Biochemist: A lone proline sits in a loop among the strands and helices of this site on an ArsR family transcriptional regulator from Saprospira.

The target sequence is: MPTPVNKSYHFSDQETEIQFQFKDLRKIVLDLRALNHELRQKIVQLLLANGPMTVTQLYVKLRIEQSVASQHLAILRKANIVVAEREGKFIHYHIHQEQLEAVKALLLGLQ

The starting binder, a nanobody, is: EVQLVESGGGLVQAGGSLRLSCVASGIDVSLVAAAWYRQPPGNERDWVATIYRSSPNYADSVKGRFTVSRDNAKNTLYLQMNSLEPEDTATYYCWDFRRDIWGQGTLVTVSS

The two are predicted to dock like this:
Amino acid sequence: MPTPVNKSYHFSDQETEIQFQFKDLRKIVLDLRALNHELRQKIVQLLLANGPMTVTQLYVKLRIEQSVASQHLAILRKANIVVAEREGKFIHYHIHQEQLEAVKALLLGLQ
Amino acid sequence: EVQLVESGGGLVQAGGSLRLSCVASGIDVSLVAAAWYRQPPGNERDWVATIYRSSPNYADSVKGRFTVSRDNAKNTLYLQMNSLEPEDTATYYCWDFRRDIWGQGTLVTVSS
Repeated sequence: MPTPVNKSYHFSDQETEIQFQFKDLRKIVLDLRALNHELRQKIVQLLLANGPMTVTQLYVKLRIEQSVASQHLAILRKANIVVAEREGKFIHYHIHQEQLEAVKALLLGLQ
Repeated sequence: EVQLVESGGGLVQAGGSLRLSCVASGIDVSLVAAAWYRQPPGNERDWVATIYRSSPNYADSVKGRFTVSRDNAKNTLYLQMNSLEPEDTATYYCWDFRRDIWGQGTLVTVSS
């Protein structure tokens, strides 16, 4: 039986009521999966160590093709783990620290 | 024309504190995608901190000692530096990485 997209379930934060929607569950899974890749972990590590970086700086340091770096950056951006900043000719990617910490806390809670 | 001007650098003893300012002109500071970098003498420029909304992030070497903030009324970004160490000696720069605009830098010297 298909589950409606907007249906919500209630569970407690103290085990008596917790409320979330299936959209929220799917998003959490996608955010976790965004970090579940060796190359995306390396991208995050580079951004945490060096601050904002362009795609050129990333693919040169990782020694990968530009298209591969762009694809993985798009996955990280859709998970809101990185933010792209542009007004001029360069796009700089940087860590969305609040989101990264939230996703890391979920991962550590599953261990 | 968008400009960033750093100030507040100087000589301070180890263990001391210093607050750097980065004054924005030609743009509201709320629109600046800001990072702080530093260049120790004879070395390459190192990342210090990025300010993004309410969720700044910091290089490991400065976590717990440095704090970034934004004051919209004064159109200014701040870097509060506490528990300074001689290794913090550098020229400090603010950077709008959305517009690729750097300030001129302000020298911080931490004496032992």

How should I read the comparisons?

Structural biologist: Structures and outcomes alike are computed, so they describe predicted interface quality without experimental support. Numbering runs sequentially along each chain, not by an antibody scheme. Every substitution is in the binder, and each variant is built on and compared with the best design so far.

Biochemist: What happens with aspartate 28 to alanine, serine 55 to aspartate and arginine 98 to lysine, one in each CDR loop?

Structural biologist: Predicted binding is reduced. Originally, Asp28 in CDR1 has no lasting target contact, Ser55 in CDR2 hydrogen-bonds to the backbone of target Glu98, and Arg98 in CDR3 forms a salt bridge with target Glu85. The variant cannot be placed reliably, so its new contacts are unknown.

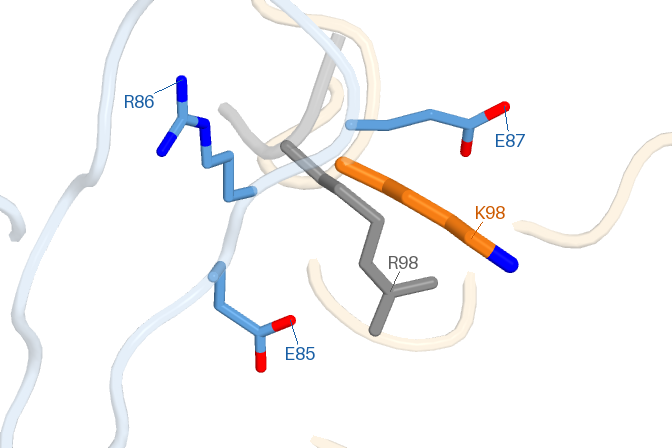
Arginine 98 to lysine, overlaid on the earlier pose, with the old side chain gray, the new one orange, and target Glu85, Arg86 and Glu87 blue. Only one of the repeated predictions is pictured each time, with dashes for its possible hydrogen bonds; the text follows the consensus of the predictions, so the two can differ.

Biochemist: And alanine 33 to serine, tyrosine 52 to tryptophan and arginine 98 to lysine?

Structural biologist: That comes out behind in the prediction. Ala33 in CDR1 rests against target Glu85, and Tyr52 in CDR2 covers target Val83, His94 and His96. All three substitutions are chemically conservative, and without a dependable model of the complex, the loss goes unexplained.

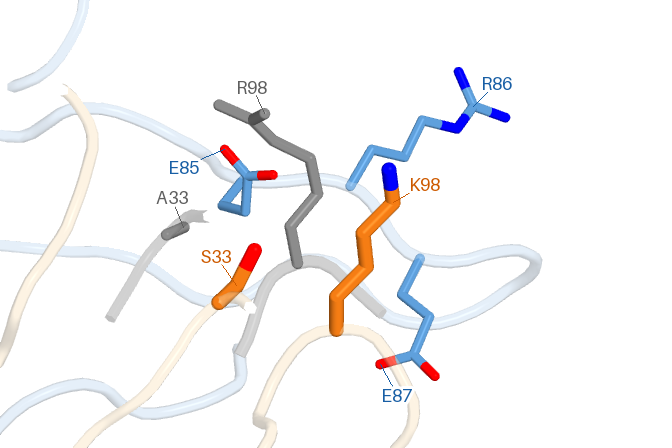
Arginine 98 to lysine and alanine 33 to serine, beside target Glu85, Arg86 and Glu87.

Biochemist: What about alanine 35 to methionine, threonine 50 to isoleucine and phenylalanine 97 to lysine?

Structural biologist: It is expected to be a weaker binder, with no clear placement. Phe97 in CDR3 lies against target Pro52, Glu85, His92 and His94, and a flexible, charged lysine probably replaces that ring poorly. Methionine may also crowd target Pro52, which the small Ala35 already touches.

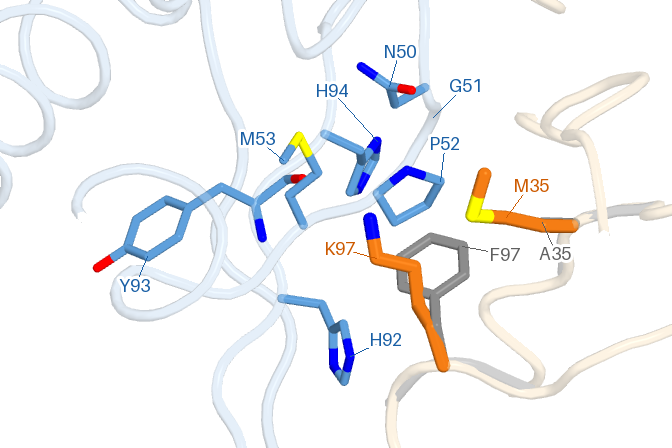
Phenylalanine 97 to lysine and alanine 35 to methionine, overlaid on the earlier pose near target Pro52, His92 and His94.

Biochemist: How do tyrosine 52 to methionine, phenylalanine 97 to tryptophan and arginine 98 to asparagine fare?

Structural biologist: They are predicted to destabilize the complex. The binder gives up its ring over target Val83, enlarges the ring beside target His92, and loses the charge paired with target Glu85. Any of these could matter, but no trustworthy arrangement emerges to distinguish them.

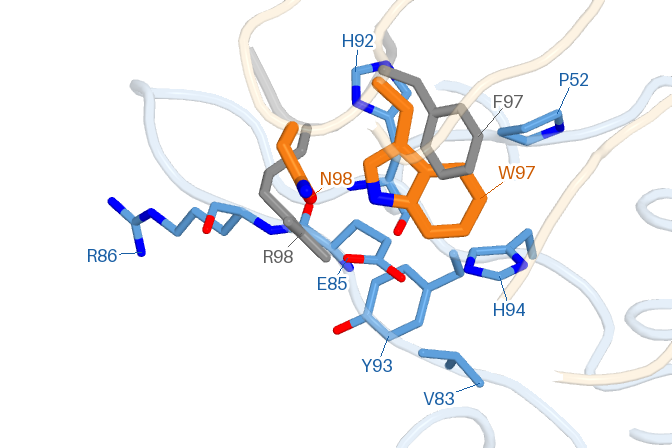
Phenylalanine 97 to tryptophan and arginine 98 to asparagine, overlaid on the earlier pose near target Pro52, Glu85 and His92.

Biochemist: What about tyrosine 52 to tryptophan, serine 55 to aspartate and alanine 59 to valine, all in CDR2?

Structural biologist: Predicted binding is improved, making this the best design so far. Trp52 keeps the tyrosine's contacts and adds a hydrogen bond to target Glu85. Asp55 hydrogen-bonds to the backbone of both target Gln97 and Glu98. Carboxylates suit backbone NH groups at the start of a helix, which may outweigh the like charge on target Glu98. Val59 only grazes target Leu48 and Ala49, while binder Arg98 loses its backbone hydrogen bond to target Glu87.

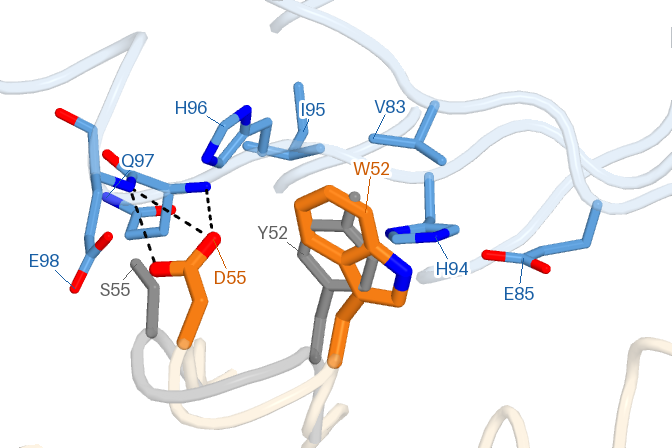
Tyrosine 52 to tryptophan and serine 55 to aspartate, with target Val83, Glu85 and His94 through Glu98.

Biochemist: From there, what about alanine 35 to phenylalanine, threonine 50 to valine and aspartate 55 to leucine?

Structural biologist: The variant comes out far behind in the prediction and finds no convincing fit. Ala35 and Thr50 only brush target Pro52 beforehand. Leucine's side chain cannot reproduce the hydrogen bonds of Asp55, and phenylalanine may be too bulky at position 35.

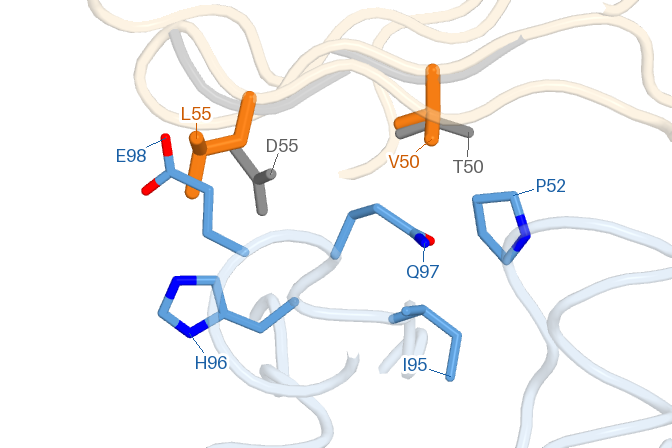
Aspartate 55 to leucine and threonine 50 to valine, overlaid on the earlier pose near target Pro52, Gln97 and Glu98.

Biochemist: And alanine 33 to serine, threonine 50 to leucine and proline 56 to leucine?

Structural biologist: This comes out ahead in the prediction, and all three carry forward. The Ser33 hydroxyl adds hydrogen bonds to target Glu85 and His94. Leu50, in CDR2, reaches further than threonine and settles against target Pro52 and His94. Position 56 still just skims target Gln97. Elsewhere, binder Asn57 gains a hydrogen bond to the backbone of target Ile95, while framework Tyr37 loses one to target Asn50. Better filling around the target's proline and histidine plausibly helps, though no substitution is isolated.

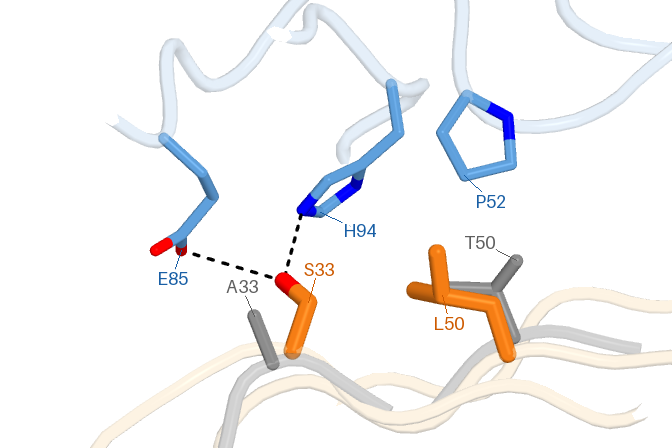
Alanine 33 to serine and threonine 50 to leucine, with target Pro52, Glu85 and His94.

Biochemist: What follows from leucine 50 to threonine, tryptophan 52 to tyrosine and aspartate 55 to serine?

Structural biologist: Predicted binding is sharply reduced. These reversions shrink three side chains that together span target Pro52, Val83 and His94 through Glu98. The binder's position becomes uncertain, suggesting that it relies on this CDR2 group.

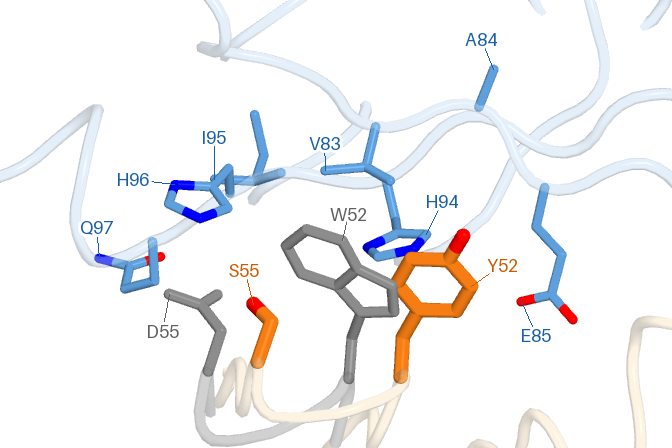
Tryptophan 52 to tyrosine and aspartate 55 to serine, with target Val83, Glu85, His94 and Gln97.

Biochemist: How about leucine 50 to isoleucine, asparagine 57 to glutamine and arginine 99 to lysine?

Structural biologist: That is expected to be a much weaker binder, with no reliable placement. Isoleucine branches nearer the backbone and may fit target Pro52 less well, while the longer glutamine could misalign the bond to target Ile95. Arg99 in CDR3 has only a glancing contact with target Glu87 to lose.

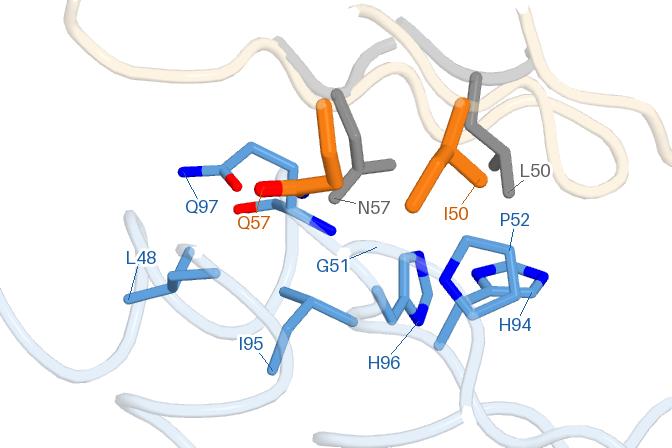
Leucine 50 to isoleucine and asparagine 57 to glutamine, overlaid on the earlier pose near target Pro52, His94 and Ile95.

Biochemist: And tryptophan 52 to arginine with aspartate 55 to threonine?

Structural biologist: The pair is predicted to destabilize the complex greatly. The new contacts are unresolved, but arginine probably cannot match the broad ring covering target Val83, His94 and His96, and threonine lacks the carboxylate that engages the target backbone.

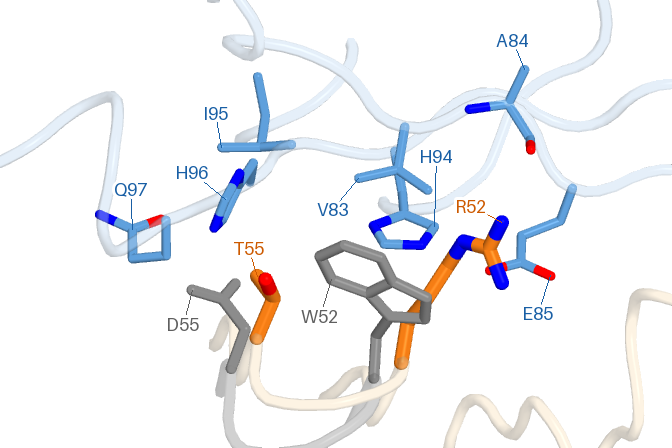
Tryptophan 52 to arginine and aspartate 55 to threonine, overlaid on the earlier pose near target Val83, His94 and His96.

Biochemist: What about serine 33 to leucine, leucine 56 to valine and tyrosine 58 to methionine?

Structural biologist: It falls far behind in the prediction, without a settled orientation. Leu56 and Tyr58 hardly meet the target, so my suspicion falls on position 33, where leucine would put hydrocarbon bulk in place of a hydroxyl bonded to target Glu85 and His94.

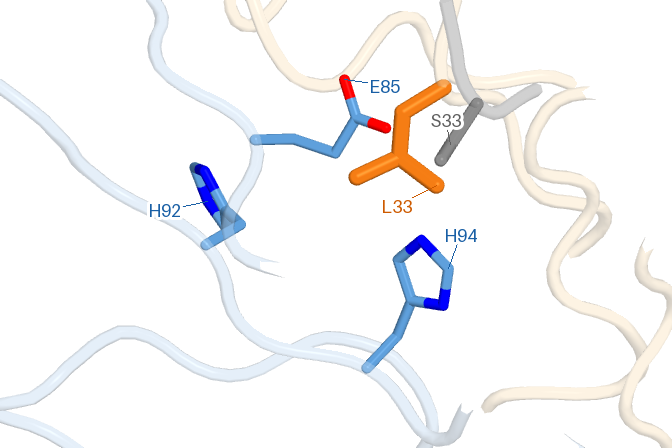
Serine 33 to leucine, overlaid on the earlier pose near target Glu85, His92 and His94.

Biochemist: How do aspartate 55 to threonine, leucine 56 to aspartate and arginine 98 to glycine compare?

Structural biologist: Predicted binding drops steeply, leaving no dependable complex. Shifting the carboxylate one position along may forfeit its bonds to the backbone of target Gln97 and Glu98. Binder Arg98 only grazes target Glu87 at this stage, but glycine could loosen CDR3.

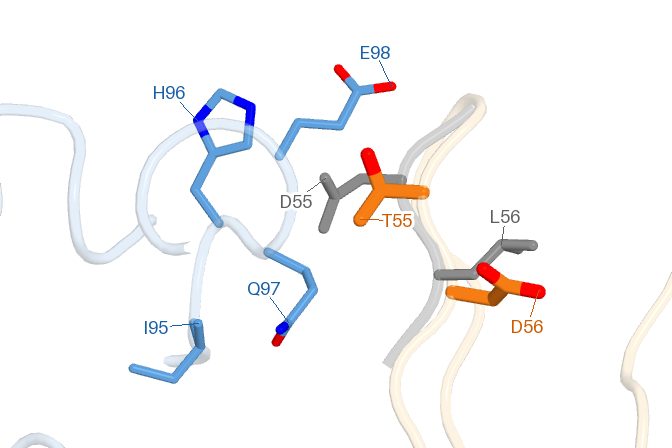
Aspartate 55 to threonine and leucine 56 to aspartate, with target Ile95 through Glu98.

Biochemist: And tryptophan 52 to tyrosine, phenylalanine 97 to serine and arginine 98 to histidine?

Structural biologist: A much weaker binder is expected. Serine removes the ring lying against target Glu85 and His92, and tyrosine offers a smaller one to target Val83. Lost aromatic surface is a reasonable guess, although the variant's geometry is too uncertain to confirm it.

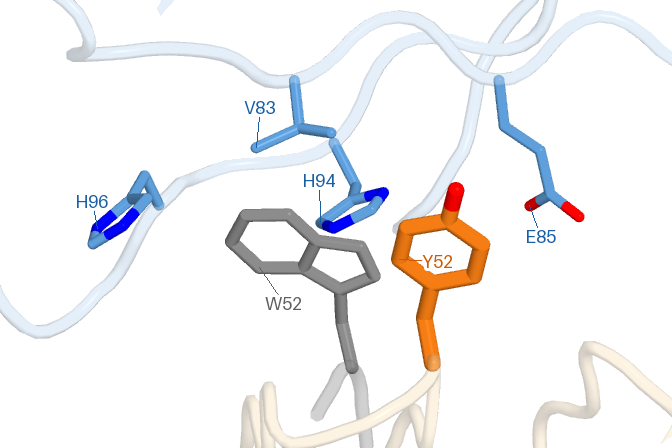
Tryptophan 52 to tyrosine, with target Val83, Glu85, His94 and His96.

Biochemist: What about tryptophan 95 to threonine and arginine 98 to lysine, both in CDR3?

Structural biologist: They are predicted to stabilize the complex greatly, and this becomes the best design so far. Lys98 lies along target Glu85, Arg86 and Glu87, a net acidic stretch that should suit its charge and that the arginine was scarcely reaching. Yet Thr95 gives up the tryptophan's contacts with target Pro52 and His92, and Trp52 loses its hydrogen bond to target Glu85, so contacts alone don't explain so large a gain. Lysine also appears in two earlier losing variants, so its value may depend on its neighbours. Perhaps the smaller threonine lets the loop settle.

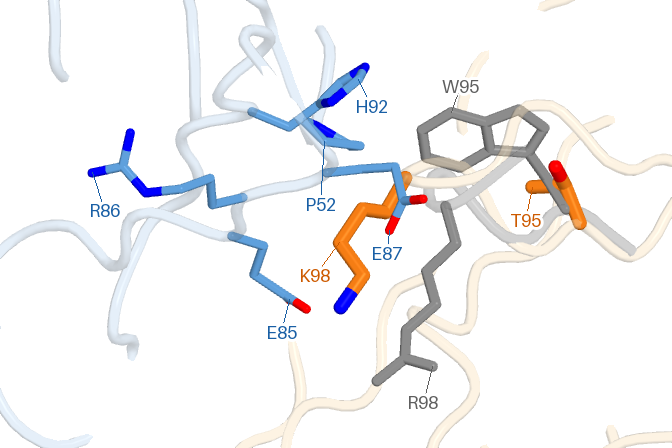
Arginine 98 to lysine and tryptophan 95 to threonine, with target Pro52, Glu85 through Glu87, and His92.

Biochemist: On that background, what do leucine 50 to threonine and aspartate 55 to serine do?

Structural biologist: Predicted binding is greatly reduced. Thr50 loses target His94 and only brushes Pro52, while Ser55 sits by target Gln97 and Glu98 without the aspartate's hydrogen bonds. Both shorter side chains seem to fall short of their partners, though their effects cannot be separated.

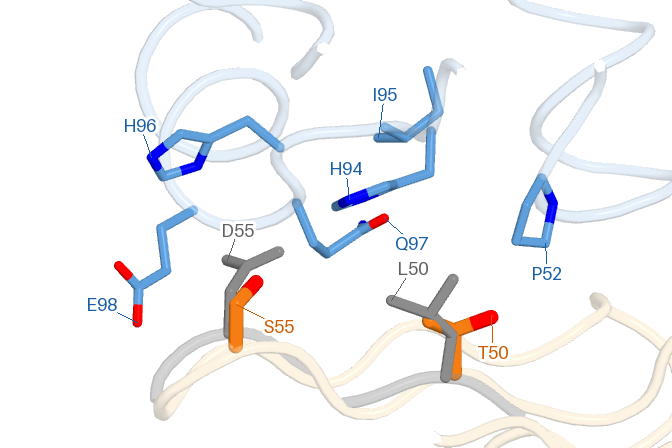
Aspartate 55 to serine and leucine 50 to threonine, with target Pro52, His94, Gln97 and Glu98.

Biochemist: And leucine 31 to asparagine, leucine 50 to threonine and tryptophan 52 to tyrosine?

Structural biologist: The prediction puts that far behind. Position 31 in CDR1 makes no lasting contact either way. Thr50 again scarcely reaches target Pro52, and Tyr52 trades target His96 for Glu85. Although binder Asn57 gains contact with target Gln97, the thinner packing seems costly even with Asp55 retained.

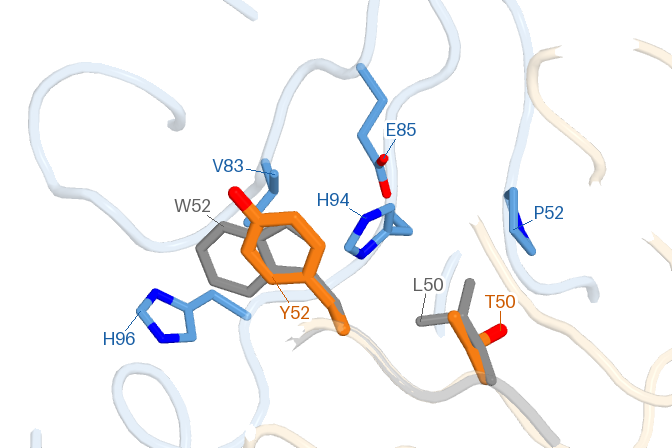
Tryptophan 52 to tyrosine and leucine 50 to threonine, with target Pro52, Val83, Glu85, His94 and His96.

Biochemist: How about leucine 50 to phenylalanine, asparagine 57 to glycine and phenylalanine 97 to asparagine?

Structural biologist: They are predicted to destabilize the complex severely, and no clear arrangement remains. Leu50 and Phe97 both press on target Pro52 and His94, so this may crowd one side of that patch while uncovering the other. Glycine may also sacrifice the bond to target Ile95.

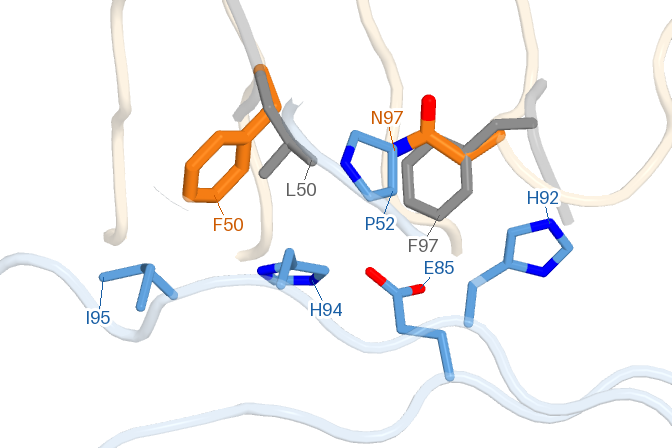
Phenylalanine 97 to asparagine and leucine 50 to phenylalanine, overlaid on the earlier pose near target Pro52, His92 and His94.

Biochemist: And serine 33 to threonine, aspartate 55 to alanine and phenylalanine 97 to leucine?

Structural biologist: That is expected to be a far weaker binder, with uncertain placement. Threonine adds a methyl beside target Glu85, alanine removes the carboxylate facing the target backbone, and leucine offers no flat ring to target His92 and His94. Each could contribute.

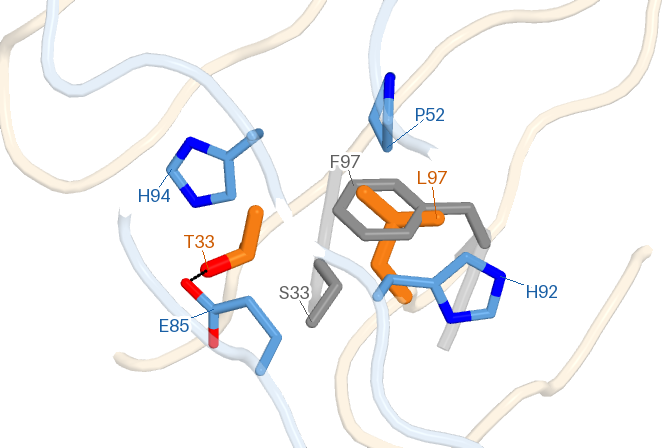
Phenylalanine 97 to leucine and serine 33 to threonine, with target Pro52, Glu85, His92 and His94.

Biochemist: Which design is best overall?

Structural biologist: The one carrying Ser33, Leu50, Trp52, Asp55, Leu56, Val59, Thr95 and Lys98. It comes out far ahead of the start in the prediction, with a confidently modelled interface.

Its sequence is: EVQLVESGGGLVQAGGSLRLSCVASGIDVSLVSAAWYRQPPGNERDWVALIWRSDLNYVDSVKGRFTVSRDNAKNTLYLQMNSLEPEDTATYYCTDFKRDIWGQGTLVTVSS

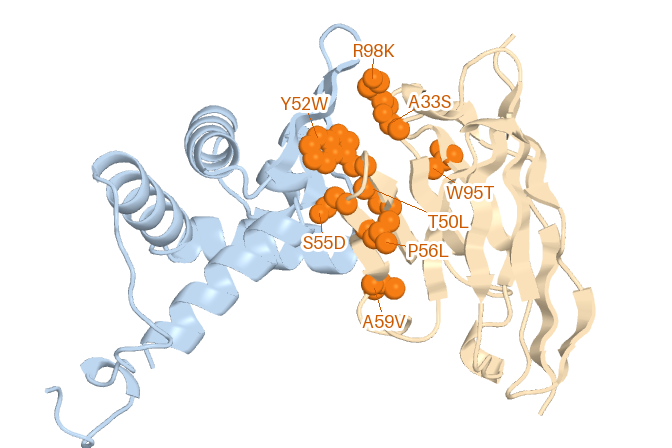
The whole final complex, with the target pale blue, the binder pale orange and side chains that differ from the start as orange spheres.

Biochemist: So what does this target want from a binder?

Structural biologist: The predictions favor a hydrophobic and aromatic centre: binder Leu50 and Phe97 against target Pro52 and His94, Trp52 across target Val83, His94 and His96, and framework Trp47 along target Ala49 through Pro52. Around it, they favor a small hydroxyl at position 33 for target Glu85, Asp55 and Asn57 for the target backbone between Ile95 and Glu98, and long, positive side chains at 98 and 99 beside target Glu87. Position 95 needs no large ring.

They disfavor variants that replace Phe97, Trp52 or Asp55, add bulk at 33 or 35, or exchange Leu50 for a beta-branched or aromatic residue. Because the substitutions come in groups, each of these preferences remains an inference.